# Reshaping a nanobody against a RelE/ParE family toxin

The surface this nanobody covers is mostly helical, with a strand along one edge, and mixes hydrophobic side chains with acidic ones. It belongs to a type II toxin-antitoxin system RelE/ParE family toxin from an unclassified Endozoicomonas. All structures and binding outcomes here are computed, not measured.

Target sequence: MQVIWEIRAEQDLVEYQDYIHQFNPEASIQVVDRIFARLDTLVDQPLTGKPGRIHGTREFAIPDLPWTLIYRMQEVNLIVVVLHHRRKKPFTE

Starting nanobody: QVQLQESGGGLVQAGGSLRLSCAVSGITSSTYSMYWYRQAPGKQRELVAIIYFIDYTIYADSAKGRFTISRDNTKNTVYLQMDNLKPEDTAVYYCNARYRGTSYWGQGTQVTVSS

Folding the sequences together gives this model.
């Protein structure tokens, strides 16, 4: 199974990493490491996420972090579409 | 089984460039994340750059703007292009692959930057 990161999700990751980096560069790396560690687990068991609010997506809350991976599956690909922060408005798209 | 081999180190004058290579065998290309670390004598090992398995990259502040990490999937090799080298970049450089929760290390390659 391959992982594809849509441009919105990549922008989310960059934004969150840059924000944390301003206050703690080491923590910003640790957070990204944890996100990728959970994504690696999700690739092994892609149905672990809950059915998402947007039809055809699933949602996977990252333990101990305020982020949720929003993804869909297409053939043999896992497509990350949004990395959502719980203090932001729920996404509709 | 999984093996990492660094190459491309050497002696270079300040302001020069080197390209380090980390050749990977035993795992397929683009299924692992790659970290470059360095360790100068008497100092703790420090992170230099990361390329995650979706090609997302992070650079340590000391490397930003001067170093570029990249991956060549056809050769199963990760590169660290180092430009505008400074004497403080002198260290042994290590590659570290992370794949399915396991960490694999190369043996290191020496980079020496003379003034």

Numbering runs sequentially along each chain, without an antibody scheme. Initially, the binder's CDR2 loop lies across target residues including Leu13, Val32 and Phe36, while its Tyr35 and Tyr52 hydrogen-bond to target Asp33. Each round makes substitutions in the incumbent, the best binder so far, and is compared with it.

## Round 1: Y52L+F53M

Can leucine and methionine replace neighbouring CDR2 aromatics?

Result: The pair is predicted to diminish binding sharply. Binder Tyr52 covers target Val32, Asp33 and Phe36, and binder Phe53 covers Val3, Phe36 and Leu39. Without these rings, no reliable pose emerges.

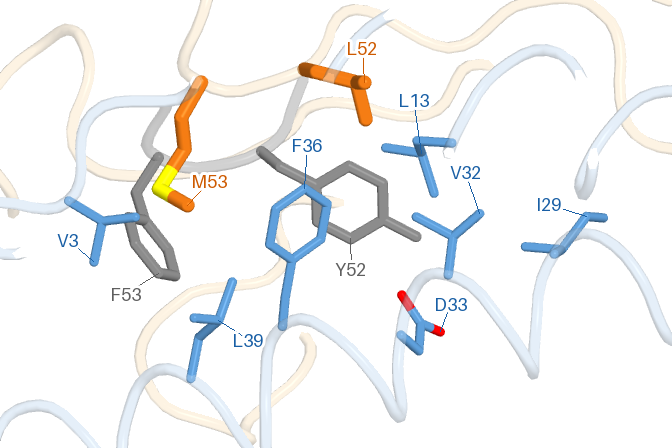
Y52L+F53M near target Val32, Asp33 and Phe36, with old side chains gray, new ones orange and target residues blue. Dashes in these pictures mark polar contacts in a single prediction; only those that persist from model to model count as bonds in the text.

## Round 2: F53W+I58P+R98Y

What about tryptophan and proline in CDR2, with tyrosine in CDR3?

Result: They are expected to hurt badly. The complex becomes uncertain. Tryptophan may crowd Phe53's site, or proline may distort the binder where Ile58 meets target Ile29 and Val32.

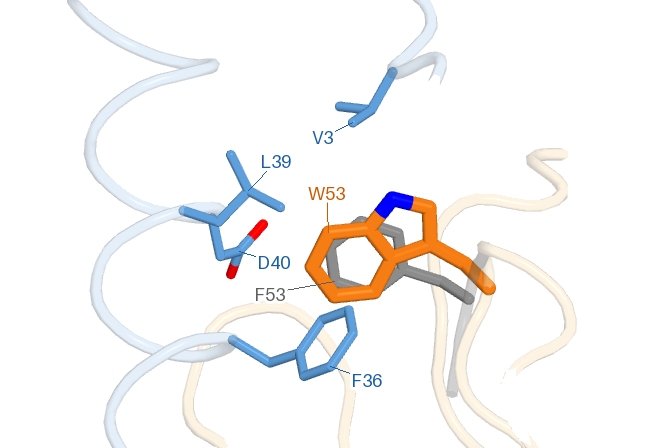
F53W overlaid on the incumbent's pose, near target Val3, Phe36 and Leu39.

## Round 3: I54V+Y56F

What happens when CDR2 loses a methyl and a hydroxyl?

Result: This is predicted to boost binding, and both substitutions carry forward. Binder Val54 keeps isoleucine's contacts with target Val3, Trp5 and Phe36. Binder Phe56 retains Leu13, Val32 and Phe36 and adds Val14. A less polar ring plausibly suits this greasy patch, though either substitution could be responsible.

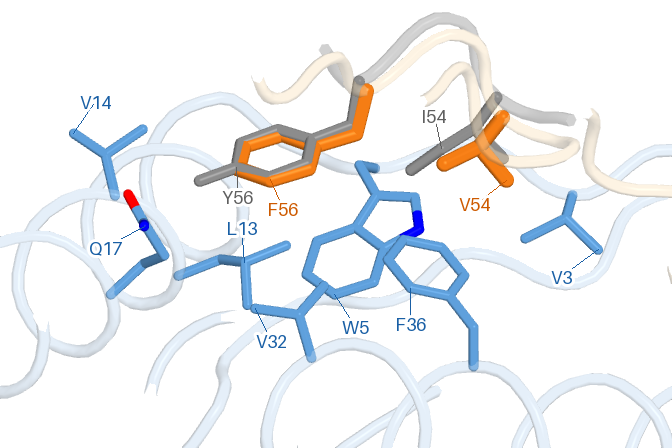
I54V+Y56F among target Trp5, Leu13, Val14 and Phe36.

## Round 4: F53N+G101R

How does asparagine in CDR2 fare alongside arginine in CDR3?

Result: A large loss of binding is predicted. Binder Gly101 only grazes target Asp40, whereas Phe53 fills a hydrophobic site that small, polar asparagine probably suits poorly. With no dependable pose, the cause stays open.

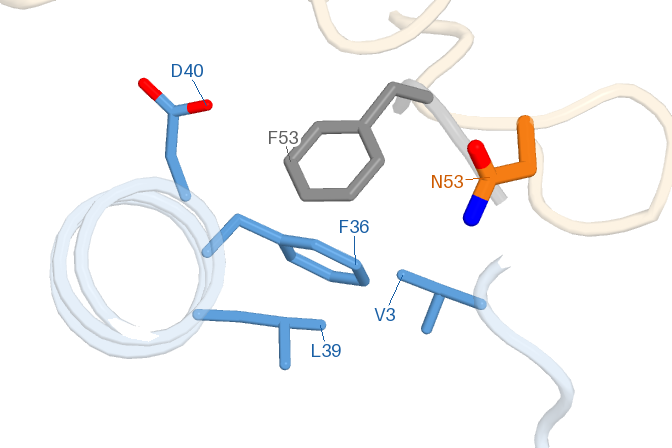
F53N overlaid on the incumbent's pose, near target Val3, Phe36 and Leu39.

## Round 5: T31Y+Y52F+R98N

What follows from one substitution in each CDR?

Result: The trio is expected to hurt severely. Binder Thr31 has little contact to lose, but the other substitutions remove Tyr52's hydrogen-bonding hydroxyl and Arg98's salt-bridging charge, both directed at target Asp33. That may explain why the model cannot place this variant confidently.

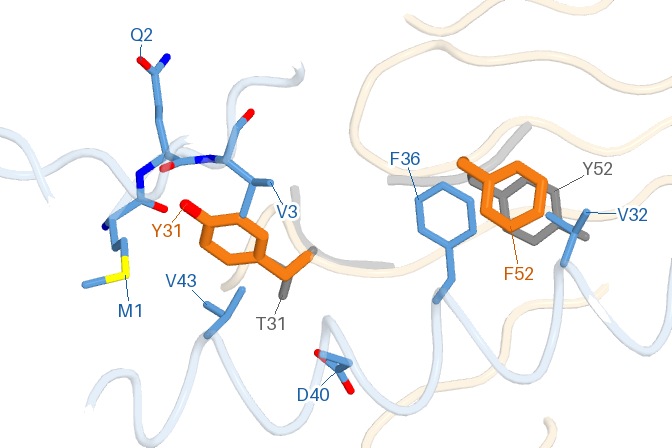
T31Y+Y52F overlaid on the incumbent's pose, near target Val32, Phe36 and Asp40.

## Round 6: T31R

Does arginine suit position 31 in CDR1?

Result: It is predicted to boost binding greatly, and joins the incumbent. Where threonine brushes target Asp40, arginine forms salt bridges with Asp40 and Asp44, hydrogen-bonds to the Asp40 backbone and lies against Val43. Its length and positive charge appear well matched to this acidic patch. Binder Ile50 also gains contact with target Ile29.

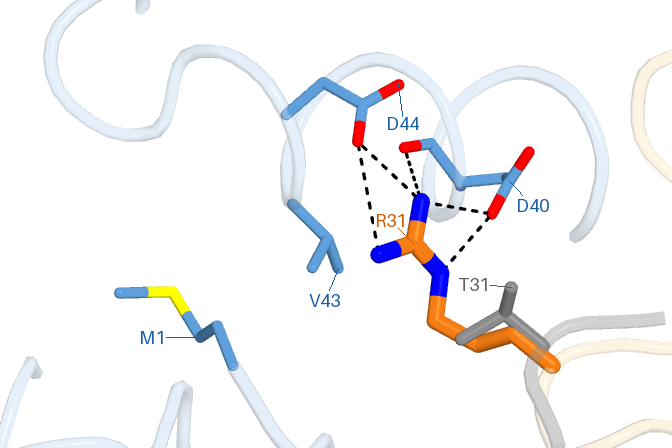
T31R beside target Asp40, Val43 and Asp44.

## Round 7: Y52V

Can valine stand in for binder Tyr52?

Result: Predicted binding is greatly diminished. No credible pose remains. Valine cannot hydrogen-bond to target Asp33 through its side chain, and is probably too short to cover Val32 and Phe36.

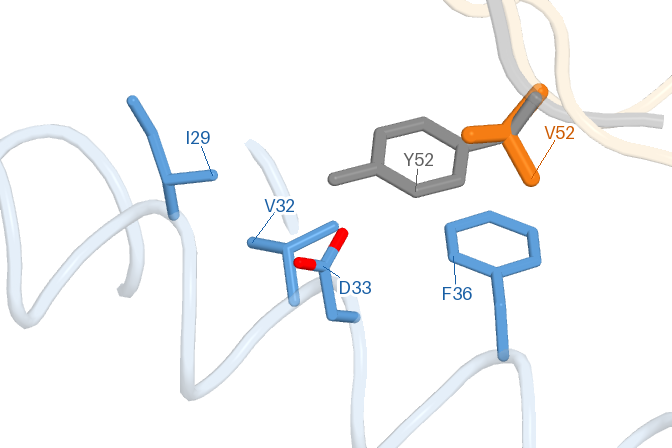
Y52V overlaid on the incumbent's pose, near target Val32, Asp33 and Phe36.

## Round 8: R31Y+F53T+F56Y

How do hydroxyl-bearing side chains fare across CDR1 and CDR2?

Result: They are expected to hurt considerably. Binder Tyr31 gives up the salt bridges and just grazes target Val3, while Thr53 keeps only a faint touch on Phe36. Binder Tyr56 preserves phenylalanine's contacts, so the other positions are likelier causes.

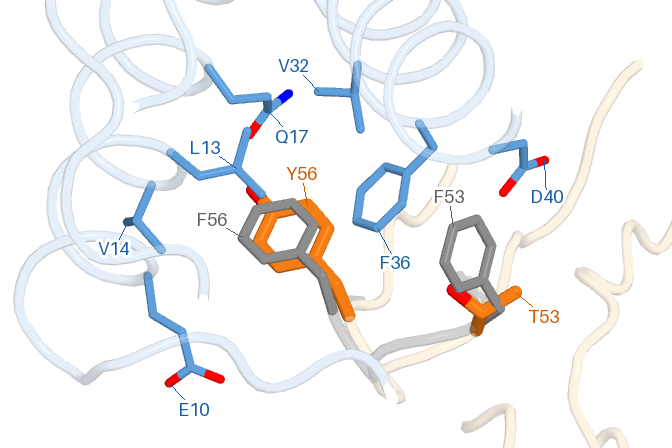
F53T+F56Y near target Leu13, Val14 and Phe36.

## Round 9: R31I+S33N

What do isoleucine and asparagine do in CDR1?

Result: The combination is predicted to diminish binding. Uncharged binder Ile31 cannot pair with target Asp40 or Asp44. Binder Asn33 skims target Phe36, where serine has no steady contact, which apparently does not compensate.

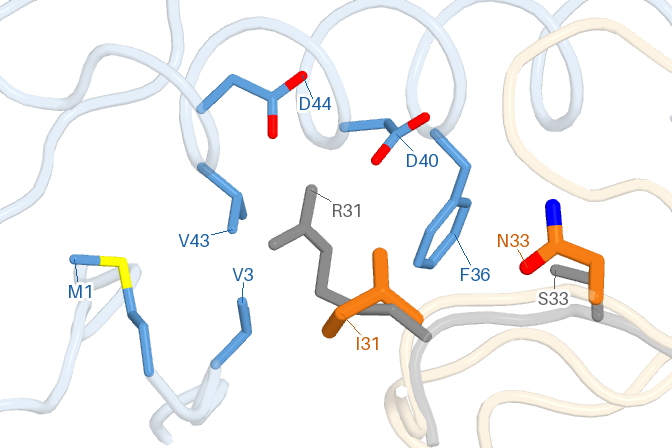
R31I+S33N near target Phe36, Asp40 and Asp44.

## Round 10: Y35W+F56V+R100W

What if tryptophans enter CDR1 and CDR3 while position 56 shrinks?

Result: This is expected to hurt a great deal. The pose becomes unreliable. The binder gives up Tyr35's hydroxyl at target Asp33, Phe56's ring and Arg100's salt bridge to target Asp44, and any of these could matter.

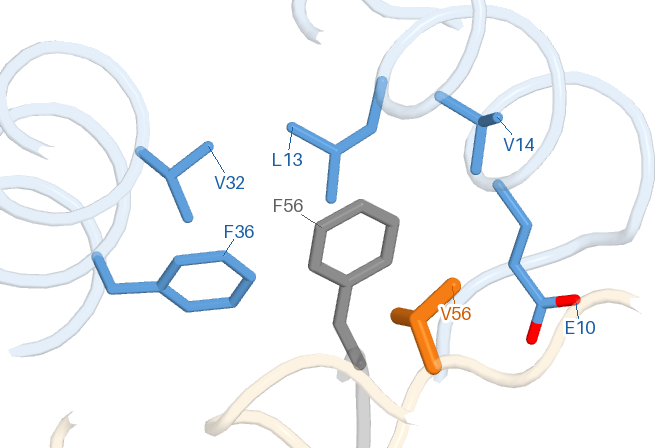
F56V near target Leu13, Val14, Val32 and Phe36.

## Round 11: Y52L

Is leucine alone accepted at position 52?

Result: It is predicted to diminish binding steeply. Although longer than valine, leucine also yields no trustworthy pose. Hydrophobicity alone seems insufficient where tyrosine both packs against target Phe36 and hydrogen-bonds to Asp33.

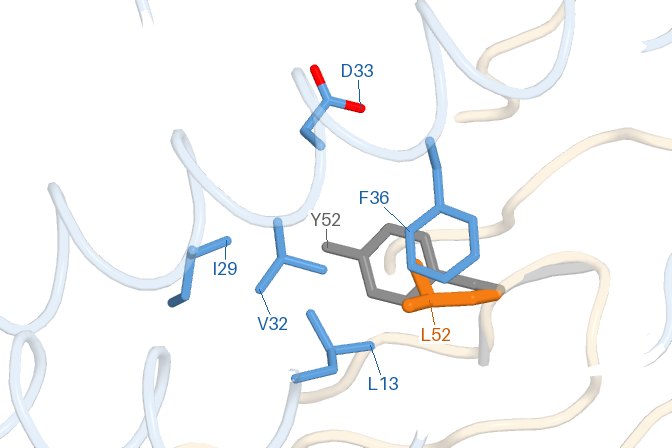
Y52L near target Val32, Asp33 and Phe36.

## Round 12: F56I

Can a branched side chain replace binder Phe56?

Result: The substitution is expected to hurt. Isoleucine keeps target Leu13 and Phe36 and picks up Trp5 and Glu10, but loses Val14 and Val32. A flat ring seems to span this patch better.

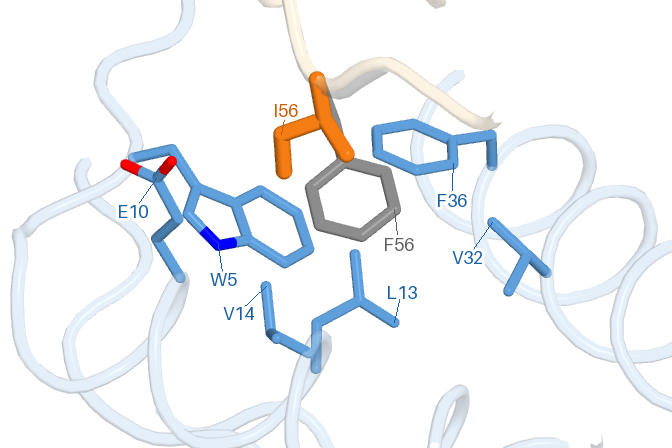
F56I among target Trp5, Glu10, Leu13, Val14, Val32 and Phe36.

## Round 13: Y52V+R100N

How does valine in CDR2 fare with asparagine in CDR3?

Result: Binding is predicted to diminish drastically. The model finds no convincing pose. Binder Asn100 lacks the charge to pair with target Asp44, but Y52V alone is already damaging, so asparagine's own effect is unknown.

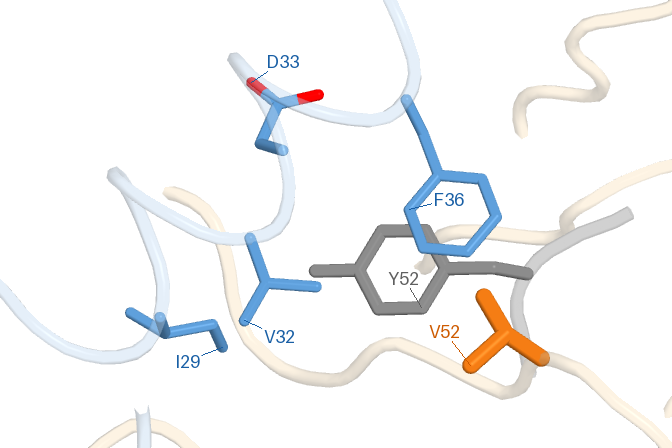
Y52V near target Ile29, Val32, Asp33 and Phe36.

## Round 14: F56L

What about leucine at position 56?

Result: It is expected to hurt. Like isoleucine, it holds target Leu13 and Phe36 but misses Val14 and Val32, again suggesting that the ring's reach matters. Binder Tyr52 also stops packing against target Asp33.

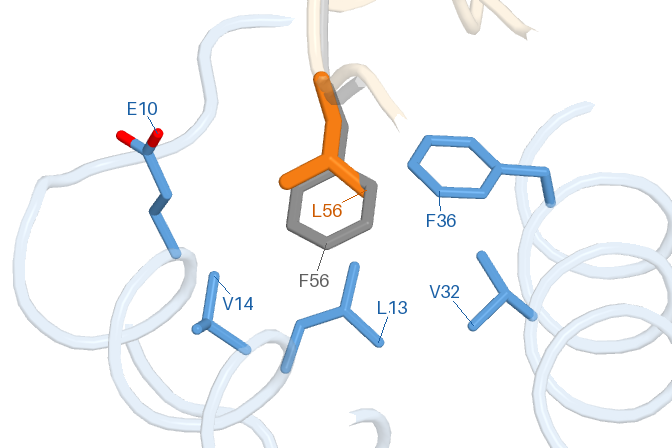
F56L among target Leu13, Val14, Val32 and Phe36.

## Round 15: Y52E

Can glutamate take the place of binder Tyr52?

Result: It is predicted to diminish binding heavily. Glutamate still touches target Val32 and Phe36, but swaps the hydrogen bond to Asp33 for probable charge repulsion. Binder Arg100 gains a salt bridge to target Asp40, while Arg31 loses its backbone hydrogen bond and Ile58 leaves target Ile29.

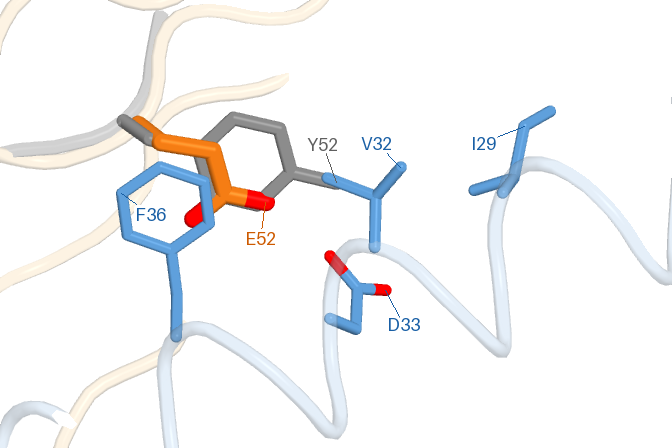
Y52E beside target Val32, Asp33 and Phe36.

## Round 16: R31K+F56Y

Do chemically similar residues serve at positions 31 and 56?

Result: The pair is expected to hurt substantially. Binder Lys31 abandons target Asp40 and Asp44 and only brushes Met1 and Gln2, while Tyr56 keeps phenylalanine's contacts. Arginine's broad, hydrogen-bonding tip may matter beyond its charge, though lysine is not tested alone.

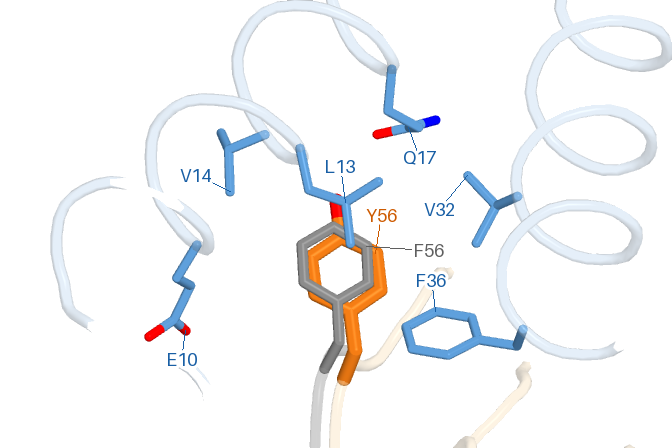
F56Y among target Leu13, Val14, Val32 and Phe36.

## Round 17: S33N+M34V+D55G

What comes of substitutions in CDR1 and CDR2 at positions 33, 34 and 55?

Result: Together they are expected to help, and all enter the incumbent. None steadily touches the target, before or after. Elsewhere, binder Phe56 gains target Glu10 and binder Arg100 adds a salt bridge to Asp40, while Arg31 loses its backbone hydrogen bond. Altered loop shape or less negative charge might contribute, but the contacts do not settle the cause.

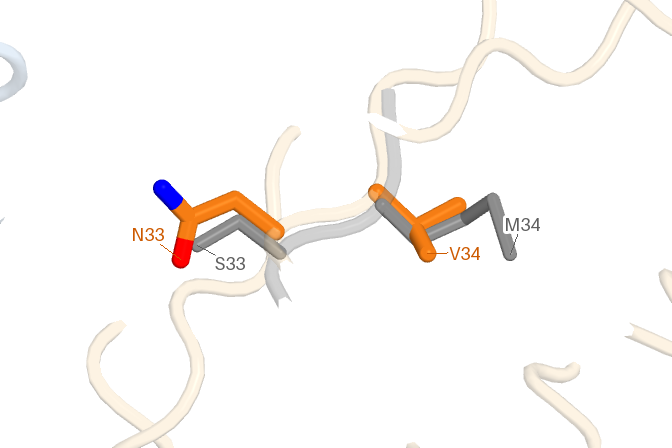
S33N+M34V, with no target residue close enough to be drawn.

## Round 18: V54T+F56R

How do threonine and arginine fare in CDR2?

Result: They are predicted to diminish binding markedly. No well-defined pose survives. Binder Val54 rests on target Trp5 and Phe36, and Phe56 on a largely hydrophobic patch, so polar replacements probably fit poorly, even with target Glu10 nearby.

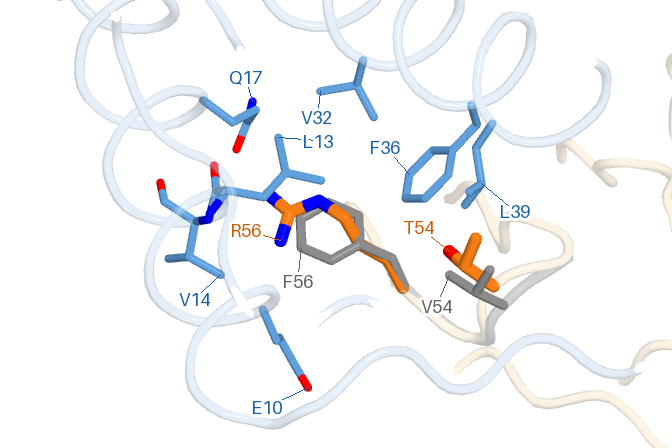
V54T+F56R overlaid on the incumbent's pose, near target Glu10, Leu13 and Phe36.

## The final design

The best design carries T31R+S33N+M34V+I54V+D55G+Y56F. Its interface is confidently modelled, and it is predicted to bind far better than the start.

Final nanobody: QVQLQESGGGLVQAGGSLRLSCAVSGITSSRYNVYWYRQAPGKQRELVAIIYFVGFTIYADSAKGRFTISRDNTKNTVYLQMDNLKPEDTAVYYCNARYRGTSYWGQGTQVTVSS

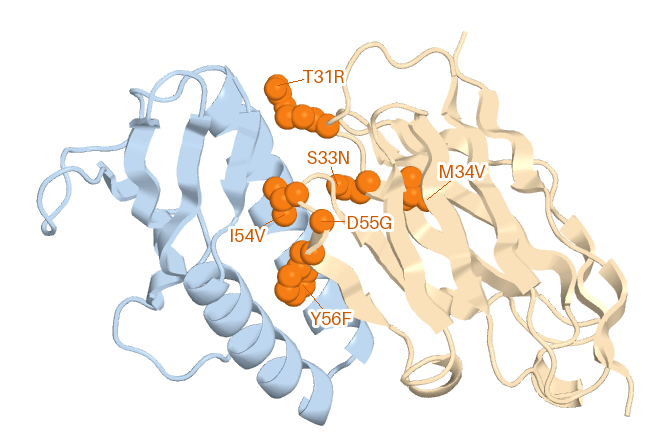
The final complex, with the target pale blue, the binder pale orange and side chains that differ from the start as orange spheres.

## What this target wants

The predictions favor a hydrophobic CDR2 around target Phe36. Binder position 52 wants tyrosine, whose ring covers target Val32 and Phe36 while its hydroxyl reaches Asp33. Position 56 favors phenylalanine, spanning target Leu13, Val14 and Val32. Binder Phe53, Val54 and Ile58 complete the patch, although none is varied alone.

Around that core, the predictions favor partners for the target's acids. The clearest is binder Arg31, bridging Asp40 and Asp44. Binder Arg100 shares those partners, while Tyr35 and Arg98 engage Asp33.

They argue against aliphatic or acidic side chains at binder position 52 and aliphatic ones at 56. With less certainty, since those substitutions come in combinations, they also discourage polar residues in the hydrophobic patch and replacing Arg31, even with lysine.